# Side-chain swaps in a minibinder against UPF0102 protein A2083_08555

The target was UPF0102 protein A2083_08555, from unclassified Gemmatimonadota.

Target sequence: MLKSDPSTWTDPRHRAGVAAERLAAELLRREGYEVLEHRYRFHRHDVDLVARRGATVVFVEVKVRTGTAYGGAAQAITPRKRLELTRAASAWLQRHGRPEDGARFDVIAVDADRVEWLQSAFRPGWR

Starting binder: QKKKVFRFKNPKELLKELEAAILRELEEAVKKGKASPEEKKKKYESFVEDAKSLFKKLEKKFQ

All structures and outcomes here were computed, and none was checked by experiment.

1. The first design combined Leu14Tyr, Ile22Phe and Arg24Phe in the binder's first helix. Leu14 had packed on target Leu23, Ile22 had grazed target Arg22, and Arg24 had sat near the like-charged target Arg30. It ranked far worse than the start, with no reliable pose. The added aromatic bulk may have been hard to accommodate.

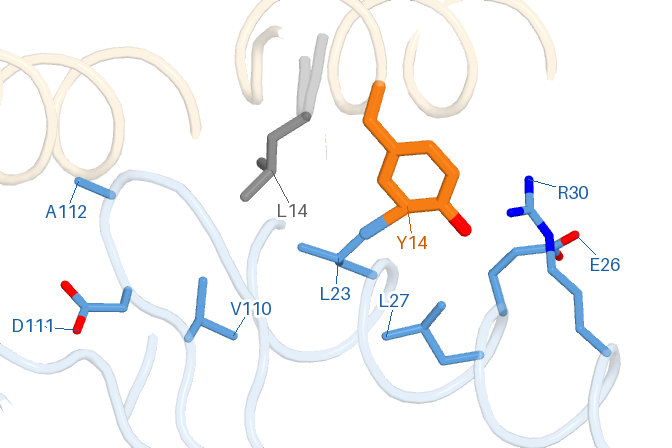
Leu14Tyr near target Leu23 and Leu27, with the old side chain gray, the new one orange and target residues blue. Only one of the repeated predictions is pictured each time, with dashes for its possible hydrogen bonds; the text follows the consensus of the predictions, so the two can differ.

2. Lys2Gly and Lys3Glu, in the binder's strand, came with Ile22Val. The lysines had rested on target Gln119 and Glu116, respectively. The ranking was essentially unchanged, and the start remained the incumbent. Gly2 kept the backbone hydrogen bond to target Gln119, which needs no side chain, while Glu3 only brushed target Trp117.

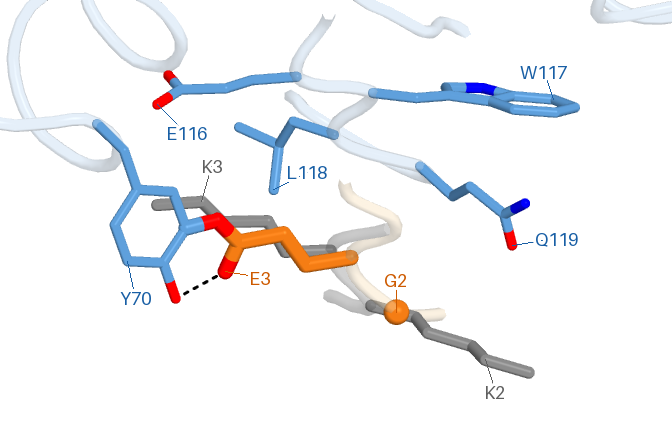
Lys2Gly and Lys3Glu beside target Glu116, Trp117 and Gln119.

3. Phe8Tyr changed a loop residue that packed on target Asp113 and Arg114 and shared a backbone hydrogen bond with Asp113. The modelled interface improved greatly, making this the incumbent. Tyr8 kept the same contacts, so they did not explain the gain, though a hydroxyl might suit such charged surroundings.

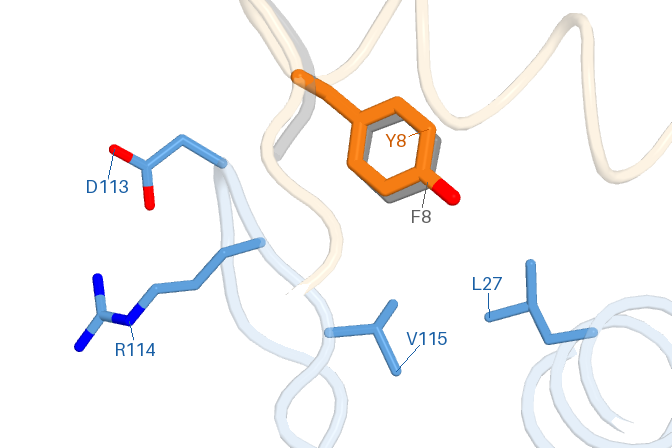
Phe8Tyr with target Asp113, Arg114 and Val115.

4. Glu17Gln and Glu28Gln neutralized acids on the first helix. Glu17 had formed a salt bridge with target Arg30, and Glu28 had skimmed target Arg29. The design scored far below the incumbent. Gln17 hardly reached that Arg30 and Gln28 had no lasting contact, but neither swap could be blamed separately.

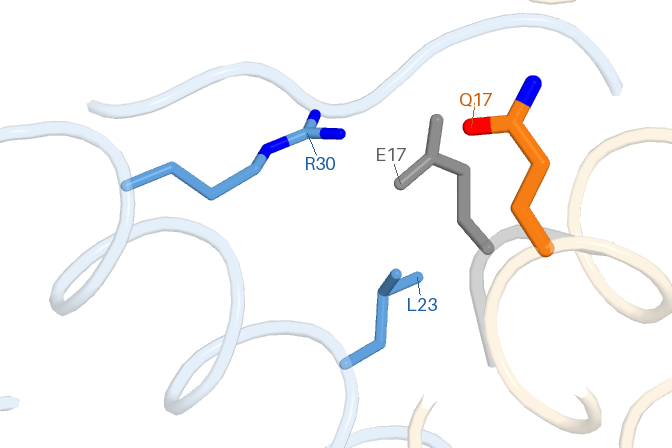
Glu17Gln near target Leu23 and Arg30.

5. Next came Val5Gln, Arg24Asn and Glu28Ile. Val5 had packed on target Arg114, Arg24 now paired with target Glu26, and Glu28 lay at the fringe by target Arg29. The combination was computed to be highly unfavorable and gave no dependable pose. Losing a strand-favoring valine or the arginine's charge could have contributed.

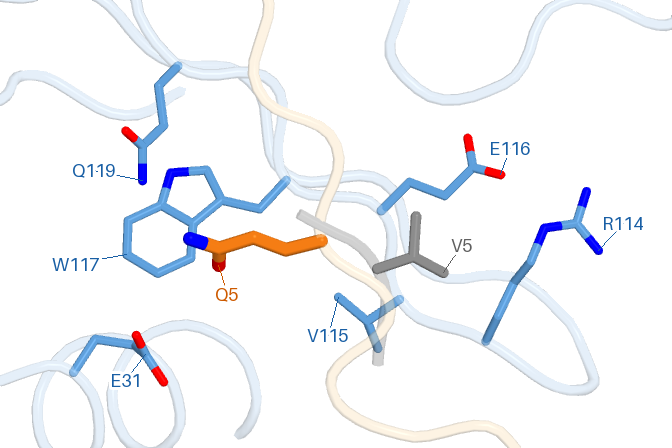
Val5Gln overlaid on the earlier pose, near target Arg114 and Glu116.

6. Lys3Tyr removed a lysine now salt-bridged to target Glu116, and Ala21Thr enlarged a helix residue lying against target Glu26. The pair was predicted to diminish binding sharply. Tyr3 hydrogen-bonded to target Glu116 and packed on target Leu118, and Thr21 kept its contact, but binder Tyr8 lost its packing. Threonine's poor helix propensity may also have mattered.

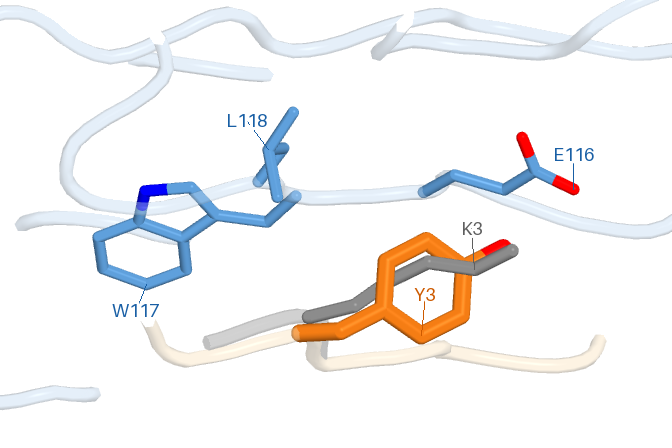
Lys3Tyr beside target Glu116, Trp117 and Leu118.

7. Phe6Ile was paired with Phe47Tyr. In the strand, Phe6 had covered target Leu27, Glu31, Val115 and Trp117; in the second helix, Phe47 had leaned on target Arg22. This design ranked better and became the incumbent. Ile6 gave up packing but retained the backbone bond to target Val115, and Tyr47 stayed on the arginine. Isoleucine's preference for strands or tyrosine's polar edge might have helped.

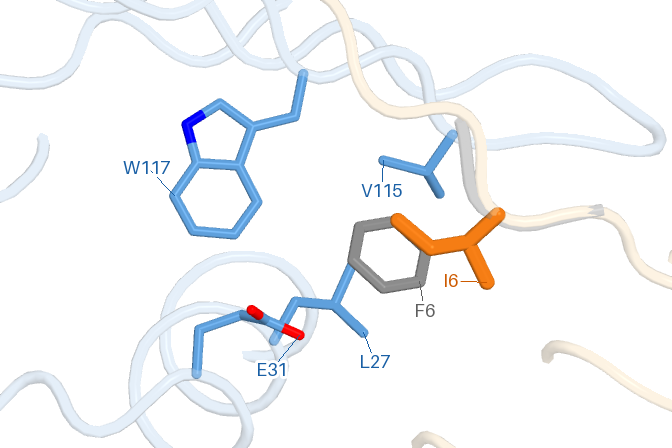
Phe6Ile among target Leu27, Glu31, Val115 and Trp117.

8. Asn10Thr and Glu25Ser altered residues that only grazed target Ala112 and Arg22, respectively. The modelled interface deteriorated badly, leaving no trustworthy pose. Such light contacts offered little explanation; perhaps the swaps unsettled the first helix, which Asn10 immediately preceded.

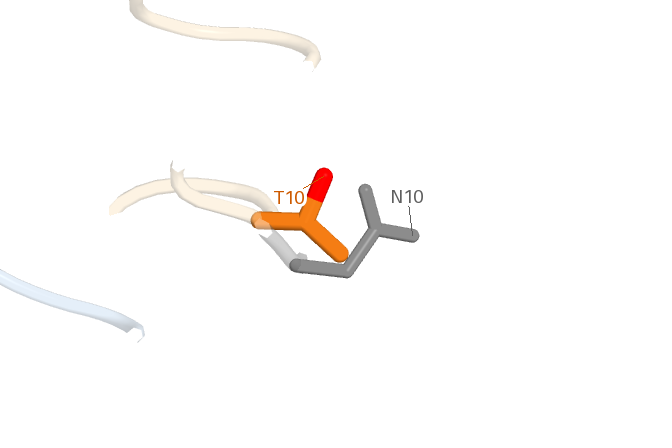
Asn10Thr overlaid on the earlier pose, with no target residue close enough to draw.

9. Leu14Val shortened the helix side chain resting on target Leu23. It scored far below the incumbent. Val14 touched target Asp113 instead, suggesting that leucine's reach was needed to meet the hydrophobic patch on the target's helix.

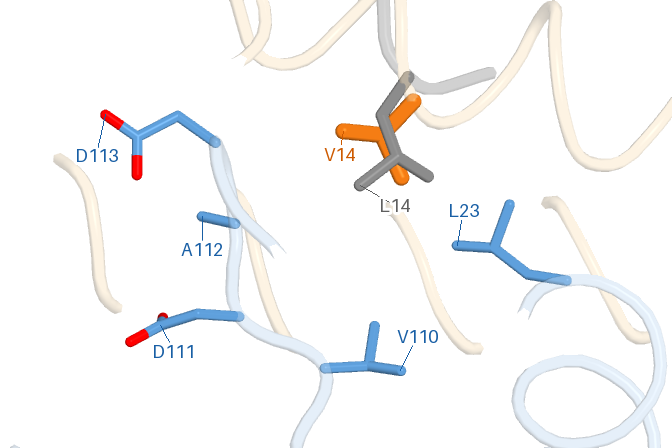
Leu14Val near target Leu23 and Asp113.

10. Tyr8Leu, Leu14Met and Ala21Leu were tried together, at residues that had packed on target Asp113, Leu23 and Glu26, respectively. The result ranked much worse. Leu8 spread across target Leu23, Asp113, Arg114 and Val115, and Met14 held the old contact, while Leu21 scarcely met target Glu26. Broader packing at position 8 was evidently not enough, though no single cause emerged.

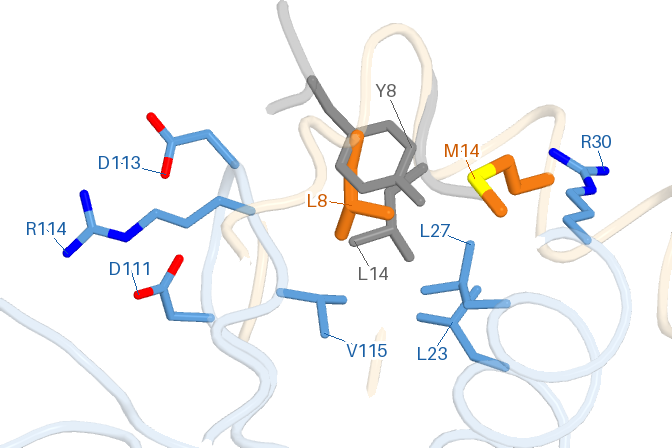
Tyr8Leu and Leu14Met near target Leu23, Asp113, Arg114 and Val115.

11. Lys3Leu replaced the strand lysine that paired with target Glu116. The swap was computed to be strongly unfavorable. Leu3 packed on target Glu116 and Leu118 without a salt bridge, and binder Ser53 and Lys57 lost contact with target Ala16. Since the glutamate design had been tolerated, a bulky uncharged group here may have mattered more than the missing positive charge.

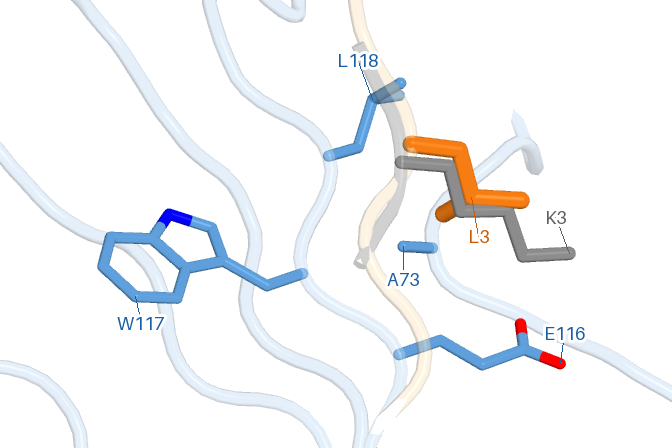
Lys3Leu beside target Glu116 and Leu118.

12. Gln1Ser trimmed the binder's first residue, which lay on target Leu118. It was predicted to diminish binding greatly. Ser1 still touched that leucine, but binder Lys3 lost target Glu116 and binder Leu14 lost target Leu23. The local contacts did not account for these wider changes.

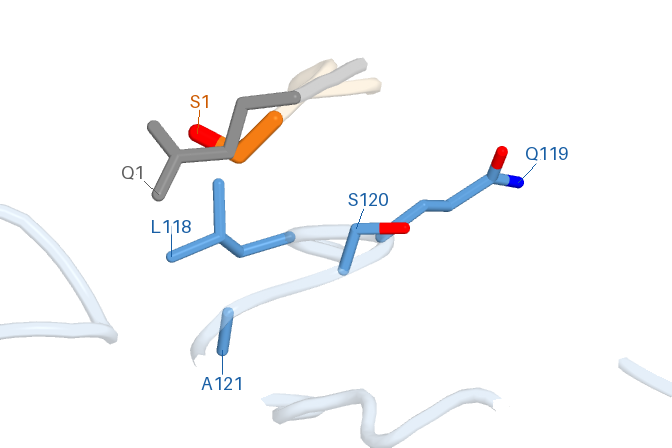
Gln1Ser with target Leu118, Gln119, Ser120 and Ala121.

13. Glu17Gln returned alone, removing the charge that paired with target Arg30. The design ranked far worse than the incumbent. Gln17 made a hydrogen bond in place of the salt bridge, and binder Lys3 again let go of target Glu116. The weaker pairing might have contributed in this background, without proving an acid essential.

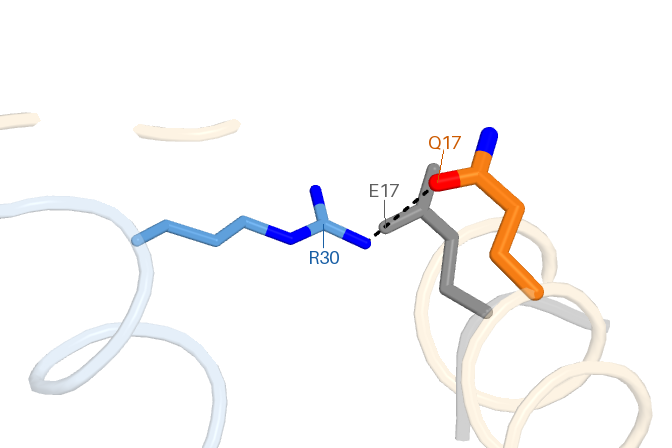
Glu17Gln facing target Arg30.

14. Ile22Leu reshaped a first-helix residue in glancing contact with target Arg22. The modelled interface deteriorated severely. Leu22 remained peripheral, yet the pose shifted and the strand changed register, with binder Lys4 taking over from Lys2 opposite target Gln119. As valine had been tolerated, a β-branched residue here may have supported the binder's own packing.

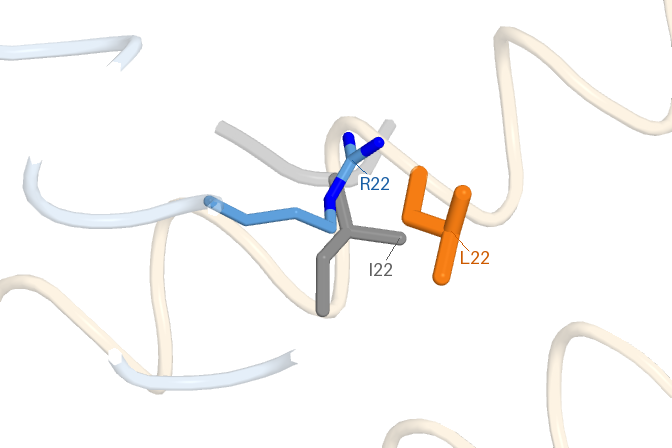
Ile22Leu next to target Arg22.

15. Arg24Tyr replaced an arginine that paired with target Glu26 while sitting near target Arg30. It scored far below the incumbent. Tyr24 packed on target Arg29, and binder Leu18 lost target Arg22. The salt bridge was probably worth more than relief from the like charge, consistent with the earlier phenylalanine and asparagine designs.

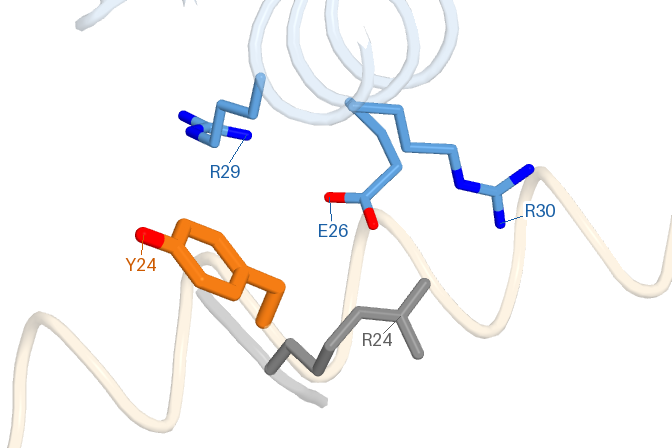
Arg24Tyr among target Glu26, Arg29 and Arg30.

16. Gln1Ser, Glu17Ala and Lys57Ile were combined. Gln1 had lain on target Leu118, Glu17 had paired with target Arg30, and Lys57, in the second helix, had packed on target Ala16 and Thr66. Together they were predicted to boost binding, giving a new incumbent. Ser1 moved to target Ser120, Ala17 made no stable contact, and Ile57 lightly touched target Ala16, Val64 and Thr66. Alanine favors helices and isoleucine may have suited that largely apolar patch, but neither was tested alone. The Glu17 salt bridge was dispensable in this combination.

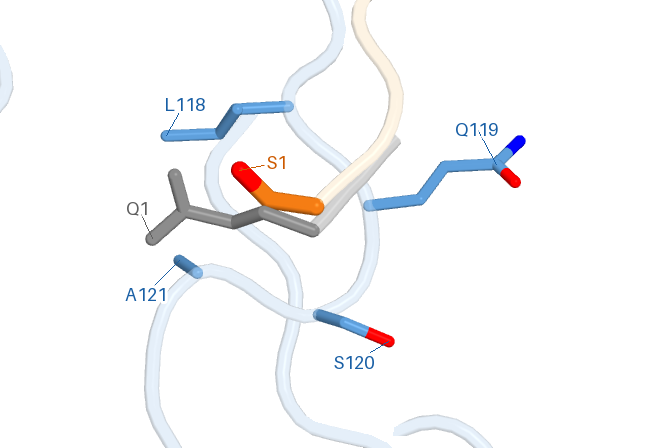
Gln1Ser near target Leu118 and Ser120.

17. Ser1Leu, Ile6Val and Asp50Lys followed. Ser1 had touched target Ser120, Ile6 now packed on target Leu27, and Asp50, in the second helix, had bridged target Arg15 and Arg22. The design ranked far worse, and no credible pose emerged. Repulsion between the new lysine and those arginines was a plausible, unproven cause.

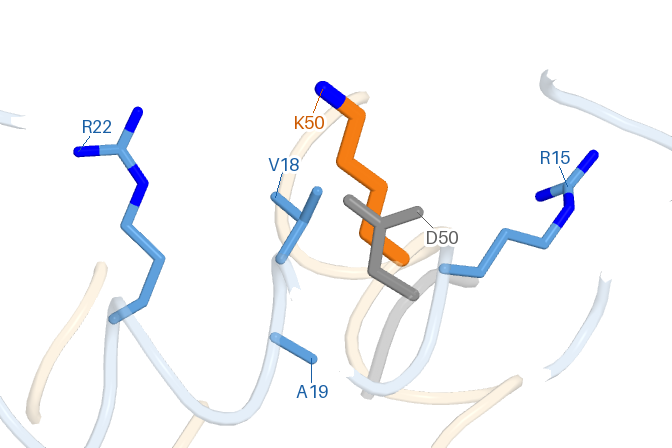
Asp50Lys near target Arg15, Ala19 and Arg22.

18. Ile6Val, Tyr8Asp and Arg24Asn changed residues engaged with target Leu27, Asp113 and Glu26, respectively. The set was computed to be very unfavorable and could not be placed with confidence. An aspartate beside target Asp113 may have been repelled, compounding lost hydrophobic bulk and the loss of the Arg24 salt bridge.

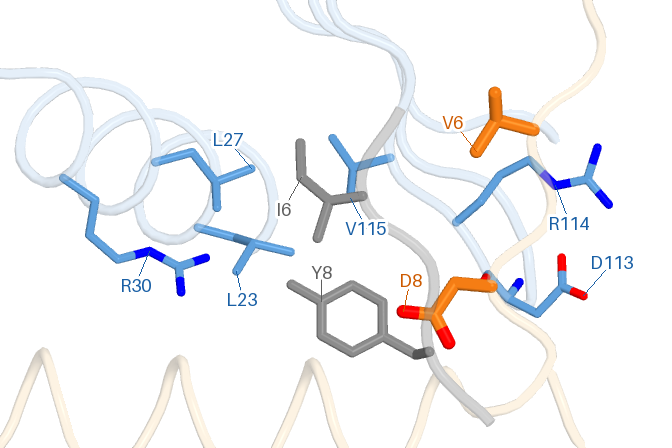
Tyr8Asp and Ile6Val overlaid on the earlier pose, near target Leu27, Asp113 and Val115.

Design 16 was the best overall, ranking far better than the start with a confidently predicted interface. It carried Gln1Ser, Phe6Ile, Phe8Tyr, Glu17Ala, Phe47Tyr and Lys57Ile.

Final binder: SKKKVIRYKNPKELLKALEAAILRELEEAVKKGKASPEEKKKKYESYVEDAKSLFKILEKKFQ

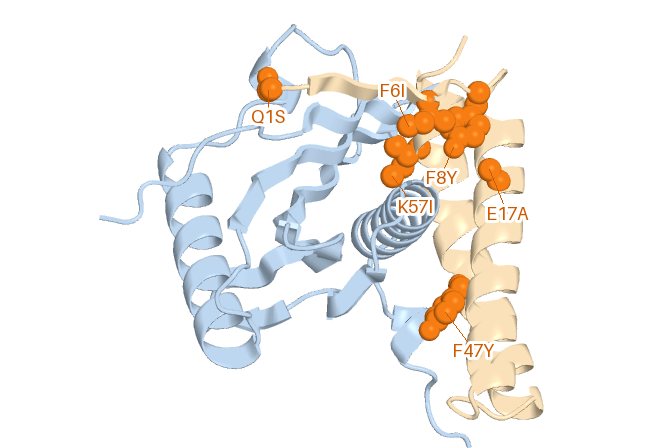
The final complex, with the target pale blue, the binder pale orange and side chains that differ from the start as orange spheres.

The predictions favored a binder whose residues 2, 4, 6 and 8 paired backbone to backbone with target Gln119, Trp117, Val115 and Asp113. Along that stretch they favored Lys3 and Lys4 facing target Glu116 and Glu31, a hydrophobic residue at 6 on target Leu27, and tyrosine at 8, the only gain traced to a single swap.

On the binder's helices, the favored models placed Leu14 and Leu18 on target Leu23, a small Ala21 and a positive Arg24 at target Glu26, Tyr47 on target Arg22, and an acidic Asp50 by target Arg15 and Arg22. Binder Leu54 covered target Ala16, Ala19, Ala20 and Val64, while binder Leu58, Lys61 and Phe62 met target Asp111 to Asp113, although these positions were never varied.

The predictions argued against bulky uncharged residues at binder position 3, valine at 14, glutamine at 17, leucine at 22 and loss of the arginine at 24. Less certainly, they disfavored an acid at 8 or a base at 50, where each would face its own charge on the target.